The target is a muconolactone isomerase domain-containing protein: MTRSNPTMLYLLDFQVEYGPDMTQKDLFSVWSKEAEAALNAKKAGVVVDLWKCVGERRVIAIVNVESPDILDQILFSLPIMKAMGQYVNVKVTSLRRYEDFANDVNQWLT

The starting antibody Fv, with its heavy and light chains each numbered sequentially, is: VH: EVQLVQSGAEVKKPGESLKISCKGSGYDFTDYWLGWVRQMPGKGLEWMGLIAPRNGKTEYSPSFQGQVTISADKSITTAYLQWSSLKASDTAMYYCARGDFMHPFRYDSWGQGTLVTVSS VL: DIVMTQTPLSSPVTLGQPASISCRSSQSFDGPAADLYFSWLQQRPGQPPRLLIYEISKRFSGVPDRFSGSGAGTDFTLKISRVEAEDVGVYYCMQSLQPPATFGGGTKVEIK

Structure prediction before any mutation:
Amino acid sequence: MTRSNPTMLYLLDFQVEYGPDMTQKDLFSVWSKEAEAALNAKKAGVVVDLWKCVGERRVIAIVNVESPDILDQILFSLPIMKAMGQYVNVKVTSLRRYEDFANDVNQWLT
Amino acid sequence: EVQLVQSGAEVKKPGESLKISCKGSGYDFTDYWLGWVRQMPGKGLEWMGLIAPRNGKTEYSPSFQGQVTISADKSITTAYLQWSSLKASDTAMYYCARGDFMHPFRYDSWGQGTLVTVSS
Amino acid sequence: DIVMTQTPLSSPVTLGQPASISCRSSQSFDGPAADLYFSWLQQRPGQPPRLLIYEISKRFSGVPDRFSGSGAGTDFTLKISRVEAEDVGVYYCMQSLQPPATFGGGTKVEIK
């Protein structure tokens, strides 16, 4: 029996720094591959949406994946993480749909 | 084990409709694009299009746009390729293949193929 | 559409000898991400295609190290260092640089 697993929402906050002796050309060479992978993941529906923060080497993404274990596997497989992961900080925030929280609040009051 | 199992061979007449299937197993179906590739008898490979099962988004080769419909039913982990009106020139082997959500054209697993024969 | 032209059309080789397959693109693969868009496939007789090389030169899982890919710009090469009987089949290059994805016409490797 084959099935799709339930998915969970995460906010990903990537901060990207230059490595030692890395030029902007070097960084953008890596980032070009990362951007292609991310845009494909958006088209596929795994990335809900993502944004480059204006004026910063920072990307915010909302992703919809099966588990924190799968999320870590995805993060390790990202082109930028493979190439220069020690210069990339990722903050991960687990999210709930606001409608679910609103329902919890209403149930608590009854 | 990852498998893509396609529906059986078809013998059809011009003008008939047809829907062939590709069932994925051994992996999370919605983490992969499904592509369709045609191989006419004695010929090479032609990319037809692909679908993201998670949201139903499709992309078609211009050569096949409007000629076929690609769809998926993620509840049964199955993708489909269909014709509303077959032509003799549709006689070919049809393969499905998967690419992970980051690499839609890295076809890392392939179905066994479905032979479609269209003749009067 | 990008045209991928393979040569030779047929490559008879003696067992244990090398084989070299060329693929030429009508469009240049430029830029640091260009390698993402080029692959080699193998189709053994009576079988579906399988992924052999991705990103120009990376061997897919389970592919023996006698297979190697190289290239840049418009010119790409697949080499088999020592052809074995199981290597008989048709080899296709594939581009996804520009929609629609297209394949080369194929090169048949056979034992003479």

All structures and changes in binding described here are computed predictions, not measurements.

Q: What do heavy Asp31Tyr and heavy Met102Leu do to the starting design?

A: They are predicted to boost binding, and this variant becomes the baseline. In CDR-H1, Asp31 sits near the like charge of target Glu66. Tyr31 instead hydrogen-bonds to that glutamate and rests against it and target Val46, Val65, Ile70 and Ile74. In CDR-H3, Leu102 keeps methionine's contacts with target Ala37 and Asn40 and adds Ser77 and Leu78. Less repulsion and more nonpolar burial probably help, though the trial cannot separate the two replacements.

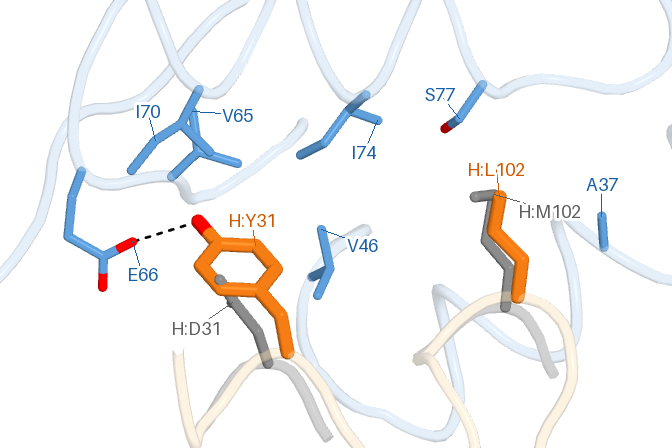
Heavy Asp31Tyr and Met102Leu, with old side chains in gray and new ones in orange, near target Ala37, Glu66, Ile70 and Ser77 in blue. These views use one predicted model apiece and draw its polar contacts as dashes; the description keeps to bonds found in a majority of the models.

Q: How does heavy Arg54Phe compare with that baseline?

A: Its predicted effect is negative, so arginine stays. From CDR-H2, Arg54 forms a salt bridge with target Glu66 and hydrogen bonds to the backbone of Gly45 and Asn64. Phenylalanine still covers target Gly45 and Val46, and its backbone bonds to Asn5, but the ring offers neither charge nor hydrogen-bond donors, which may be what this site needs.

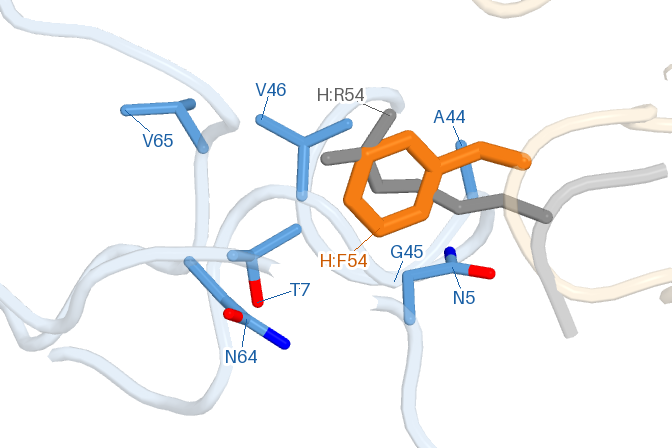
Heavy Arg54Phe beside target Asn5, Gly45, Val46 and Asn64.

Q: What happens with light Ala33Ser?

A: Predicted binding is about the same, and the baseline stands. This CDR-L1 alanine lies against target Ser32 and Lys33. Serine hydrogen-bonds to the former and to the backbone of the latter, but these bonds may only repay the cost of taking its hydroxyl out of water.

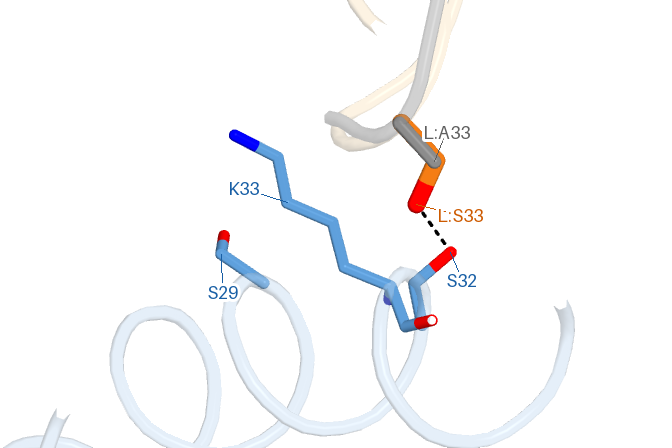
Light Ala33Ser with target Ser29, Ser32 and Lys33.

Q: What about heavy Arg54Ile together with light Pro32Ala?

A: This variant is expected to be a weaker binder and is set aside. Isoleucine touches target Gly45 and Val46 without arginine's salt bridge or hydrogen bonds, and heavy Tyr31 loses contacts with target Glu66 and Ile74. In CDR-L1, alanine meets target Ser29 as proline does. The heavy replacement therefore seems the likelier cause.

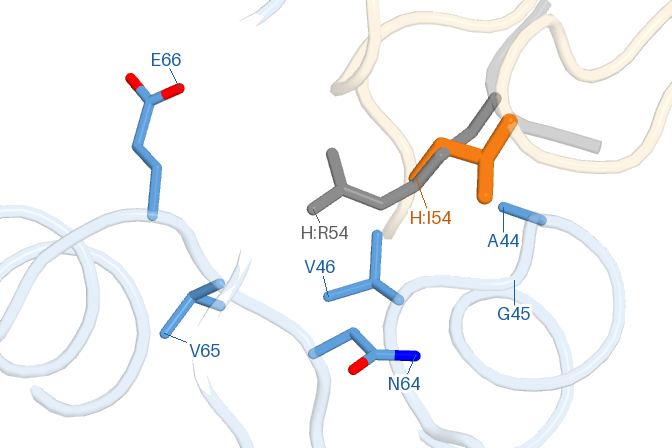
Heavy Arg54Ile near target Gly45, Val46, Asn64 and Glu66.

Q: How do heavy Lys57Asn and light Tyr37His fare?

A: The predicted effect is positive, and both enter the baseline. In CDR-H2, Lys57 leans on target Lys43, whereas Asn57 hydrogen-bonds to that residue's backbone. In CDR-L1, histidine keeps tyrosine's hydrogen bond to target Glu36 without pressing against it. Trading a positive charge beside a lysine for a neutral bonding partner is a plausible benefit, but either replacement could be responsible.

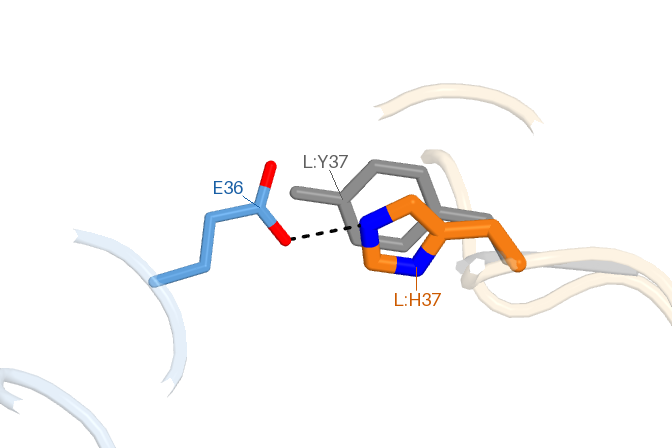
Light Tyr37His facing target Glu36.

Q: What follows from heavy Arg54Thr with heavy Asn57Asp?

A: The pair is predicted to diminish binding greatly, and neither is kept. The short threonine reaches only target Gly45, giving up Val46, Asn64 and Glu66. Aspartate hardly meets target Lys43 and lacks the amide with which asparagine can donate a hydrogen bond to its backbone. CDR-H2 thus appears to lose its polar grip in two places.

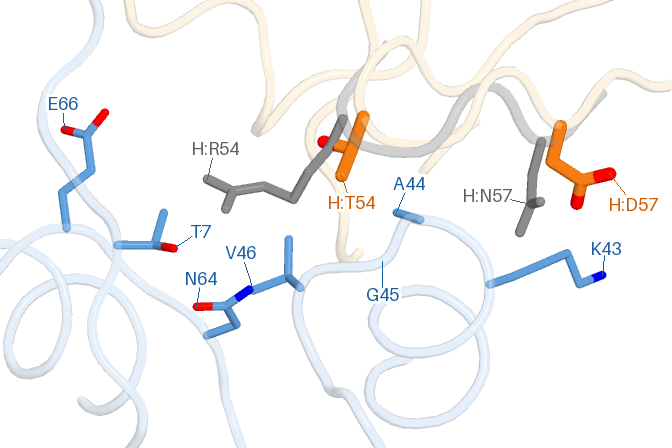
Heavy Arg54Thr and Asn57Asp with target Lys43, Gly45, Asn64 and Glu66.

Q: And if heavy Arg54Thr is paired with heavy Tyr31Thr?

A: The result is expected to be a far weaker binder, so the baseline holds. Thr54 again touches only target Gly45. Thr31 just grazes target Val46, leaving the patch around Val65, Ile70 and Ile74 without its aromatic cover. Both positions also let go of target Glu66, and these combined losses probably account for the size of the drop.

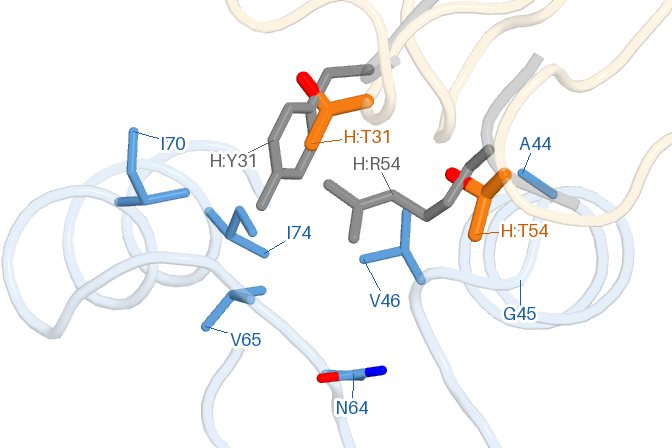
Heavy Tyr31Thr and Arg54Thr near target Gly45, Val46, Ile70 and Ile74.

Q: What is the effect of heavy Tyr31Arg plus light Pro32Gln?

A: The predicted effect is negative, and both are dropped. Arginine touches target Ile70 and hydrogen-bonds to Gln73, but it misses the rest of tyrosine's patch and forms no salt bridge with Glu66. Glutamine adds a hydrogen bond to target Ser29. The new polar contacts apparently cannot make up for a ring lying across a largely nonpolar surface.

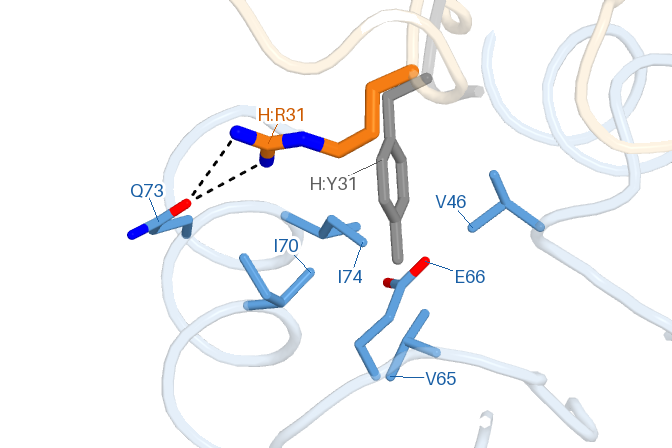
Heavy Tyr31Arg with target Glu66, Ile70, Gln73 and Ile74.

Q: How does the baseline respond to heavy Thr30Ile and heavy Tyr31Trp?

A: These CDR-H1 replacements are predicted to diminish binding and are not adopted. Position 30 only skims target Glu66 with either side chain. Tryptophan covers the same nonpolar residues as tyrosine but loses the contact and hydrogen bond with Glu66. This suggests that tyrosine's hydroxyl matters along with its ring, although a cost from Ile30 cannot be excluded.

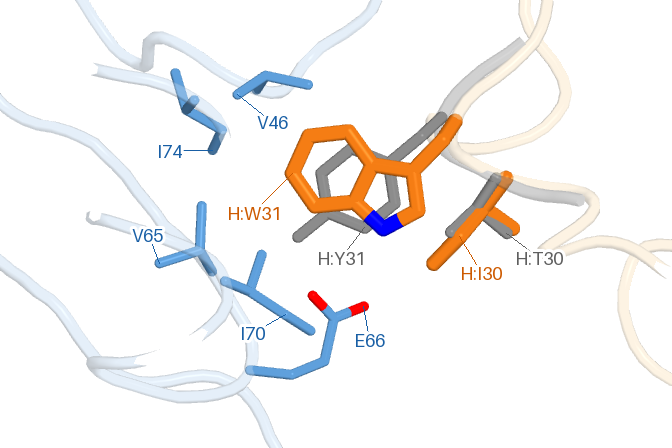
Heavy Thr30Ile and Tyr31Trp beside target Val46, Val65, Glu66 and Ile70.

Q: What does light Ala33Lys do?

A: Its predicted effect is roughly neutral, so alanine remains. Lysine gains a salt bridge with target Glu36 while giving up alanine's contacts with target Ser32 and Lys33. The exchange may simply cancel out, since a surface salt bridge competes with water and restrains a flexible side chain.

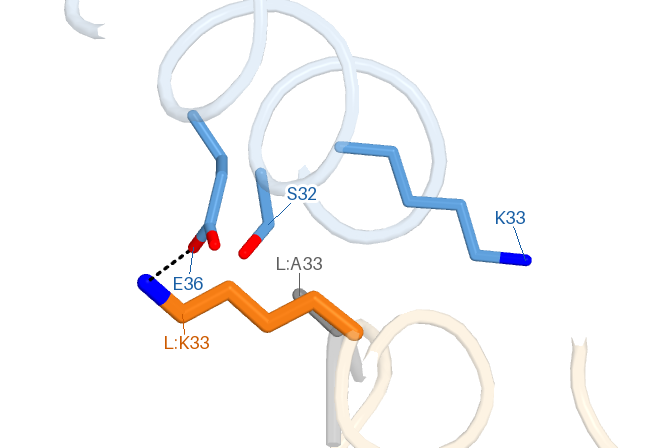
Light Ala33Lys among target Ser32, Lys33 and Glu36.

Q: What comes of heavy Phe101Leu?

A: This variant is expected to be a stronger binder and becomes the baseline. In CDR-H3, leucine sits against target Ala41, Val46 and Ile74, just as phenylalanine does, while heavy Tyr31 gains a hydrogen bond to the backbone of target Glu66. The smaller side chain may fit more comfortably on the patch it shares with Tyr31, though its own contacts do not explain the gain.

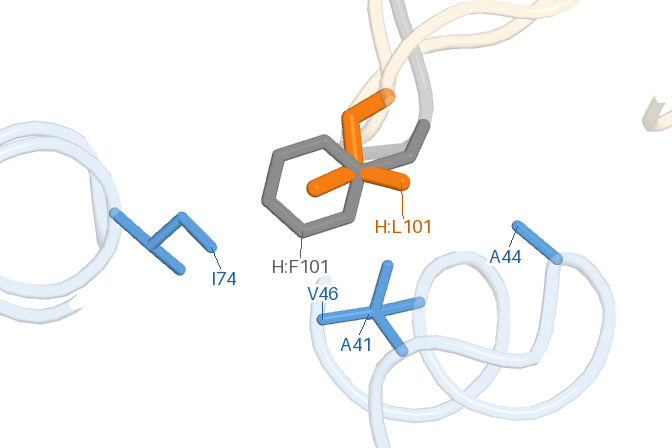
Heavy Phe101Leu with target Ala41, Ala44, Val46 and Ile74.

Q: How do heavy Trp33Lys and heavy Ala52Tyr work out?

A: Together they are predicted to diminish binding, leaving the baseline unchanged. Trp33 of CDR-H1 lies over target Lys43 and Ala44, whereas lysine merely brushes Asn40. Tyr52 of CDR-H2 takes over tryptophan's contacts and hydrogen-bonds to target Asn40, and heavy Glu59 gains a salt bridge with target Lys43. However, heavy Leu101 comes away from target Ala41 and Ile74, a loss that may outweigh these additions.

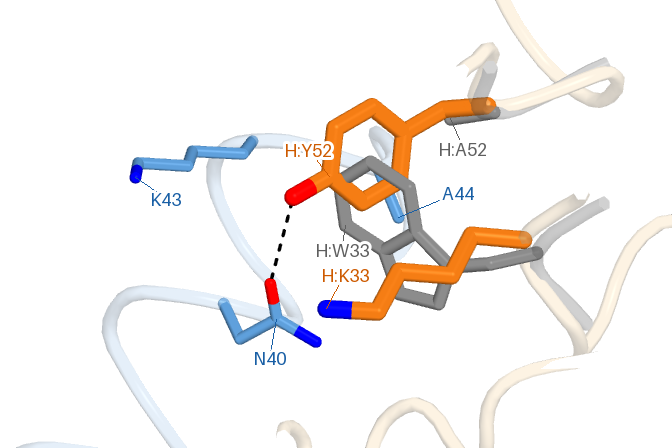
Heavy Trp33Lys and Ala52Tyr near target Asn40, Lys43 and Ala44.

Q: What does light Pro32Ala do on its own?

A: Predicted binding hardly moves, and proline is retained. Alanine keeps the contact with target Ser29 and loses the one with target Ser32, so neither that contact nor proline's rigidity seems essential. This supports the inference that heavy Arg54Ile is the costly half of their earlier pairing.

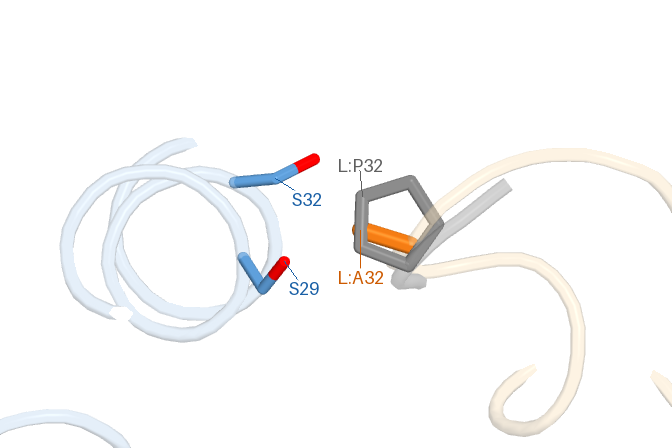
Light Pro32Ala beside target Ser29 and Ser32.

Q: What about heavy Ala52Leu combined with heavy His103Met?

A: The predicted effect is negative, and neither carries forward. Leucine touches only target Ala44, as alanine does. In CDR-H3, methionine exchanges histidine's faint contacts with target Asn40 and Pro79 for contact with Ala37. Light Ala33 and Leu36 now meet target Glu36, but heavy Arg54 loses target Gly45 and heavy Leu101 loses target Ala41. Extra bulk at position 52 may unsettle nearby contacts, though it is never tested alone.

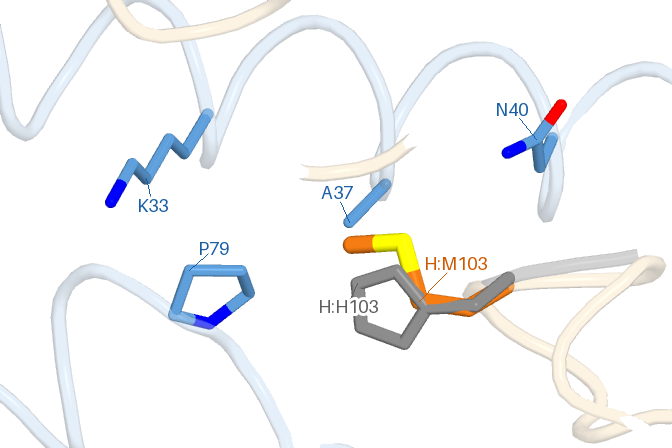
Heavy His103Met with target Lys33, Ala37, Asn40 and Pro79.

Q: Where do heavy Asn55Pro and light His37Gln lead?

A: The variant is expected to be a weaker binder, so the baseline stays. Glutamine preserves the hydrogen bond to target Glu36. In CDR-H2, proline rests on target Ala44 and Gly45 but cannot donate asparagine's hydrogen bond to the Lys43 backbone. Heavy Asn57 loses its bond there too, and heavy Arg54 loses its bond to target Gly45, which points to a disturbed loop as the likelier cause.

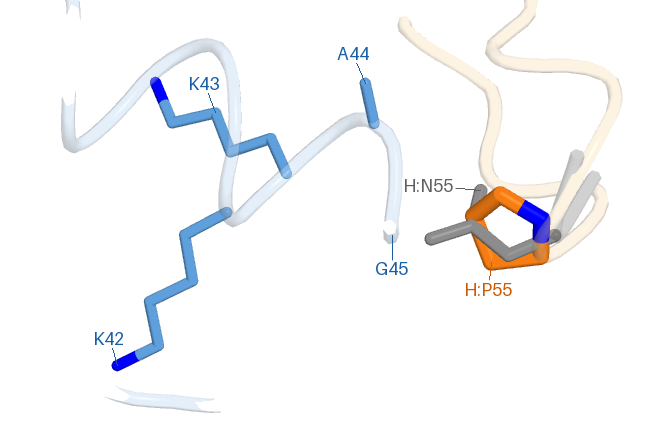
Heavy Asn55Pro alongside target Lys42, Lys43, Ala44 and Gly45.

Q: What happens with heavy Trp33Tyr and heavy Arg54Lys?

A: Binding is predicted to stay about level, and the baseline is kept. Tyr33 gives up target Lys43 but hydrogen-bonds to the backbone of Asn40 and Ala44. Lys54 retains contact with target Gly45 and Val46 and the bond to the Asn64 backbone, though not the Glu66 salt bridge. Heavy Tyr31 loses a hydrogen bond to target Glu66 and its contact with Ile74, while heavy Asn55 settles against target Ala44 and Gly45. A long, positive donor may suffice at position 54, or Tyr33 may offset a loss there.

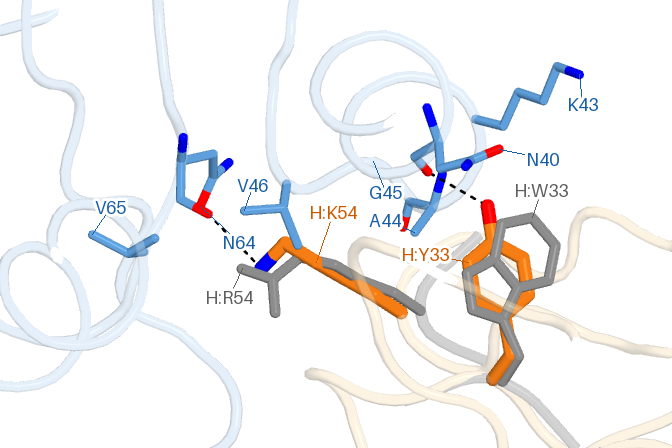
Heavy Trp33Tyr and Arg54Lys with target Asn40, Ala44, Gly45 and Asn64.

The best design of the series carries heavy Asp31Tyr, Lys57Asn, Phe101Leu and Met102Leu with light Tyr37His, and it is expected to be a far stronger binder than the start. Its interface is modelled with confidence, and its sequence is: VH: EVQLVQSGAEVKKPGESLKISCKGSGYDFTYYWLGWVRQMPGKGLEWMGLIAPRNGNTEYSPSFQGQVTISADKSITTAYLQWSSLKASDTAMYYCARGDLLHPFRYDSWGQGTLVTVSS VL: DIVMTQTPLSSPVTLGQPASISCRSSQSFDGPAADLHFSWLQQRPGQPPRLLIYEISKRFSGVPDRFSGSGAGTDFTLKISRVEAEDVGVYYCMQSLQPPATFGGGTKVEIK

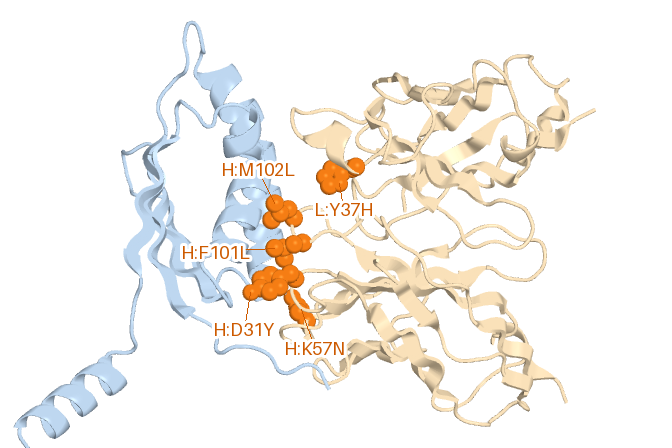
The whole final complex, with the target in pale blue, the binder in pale orange and side chains that differ from the start as orange spheres.

For this target, the predictions favor an interface carried mainly by the heavy chain. Heavy position 31 does best with tyrosine, which covers the target's nonpolar patch of Val46, Val65, Ile70 and Ile74 while bonding to Glu66. Leucine is preferred to phenylalanine at heavy 101, and leucine also appears to suit heavy 102. Heavy 54 favors a long, positively charged side chain that reaches the target backbone, with arginine the best supported. Asparagines at heavy 55 and 57 supply hydrogen bonds to the backbone of target Lys43. Paired replacements also suggest keeping an aromatic residue at heavy 33, a small one at heavy 52 and a hydrogen-bond partner for target Glu36 at light 37.

The predictions argue against short or purely nonpolar side chains at heavy 54 and, less directly, against small or charged residues or tryptophan at heavy 31, proline at heavy 55 and aspartate at heavy 57. Light 32 and 33 tolerate the replacements tried singly, but extra polar contacts there bring no clear gain in predicted binding.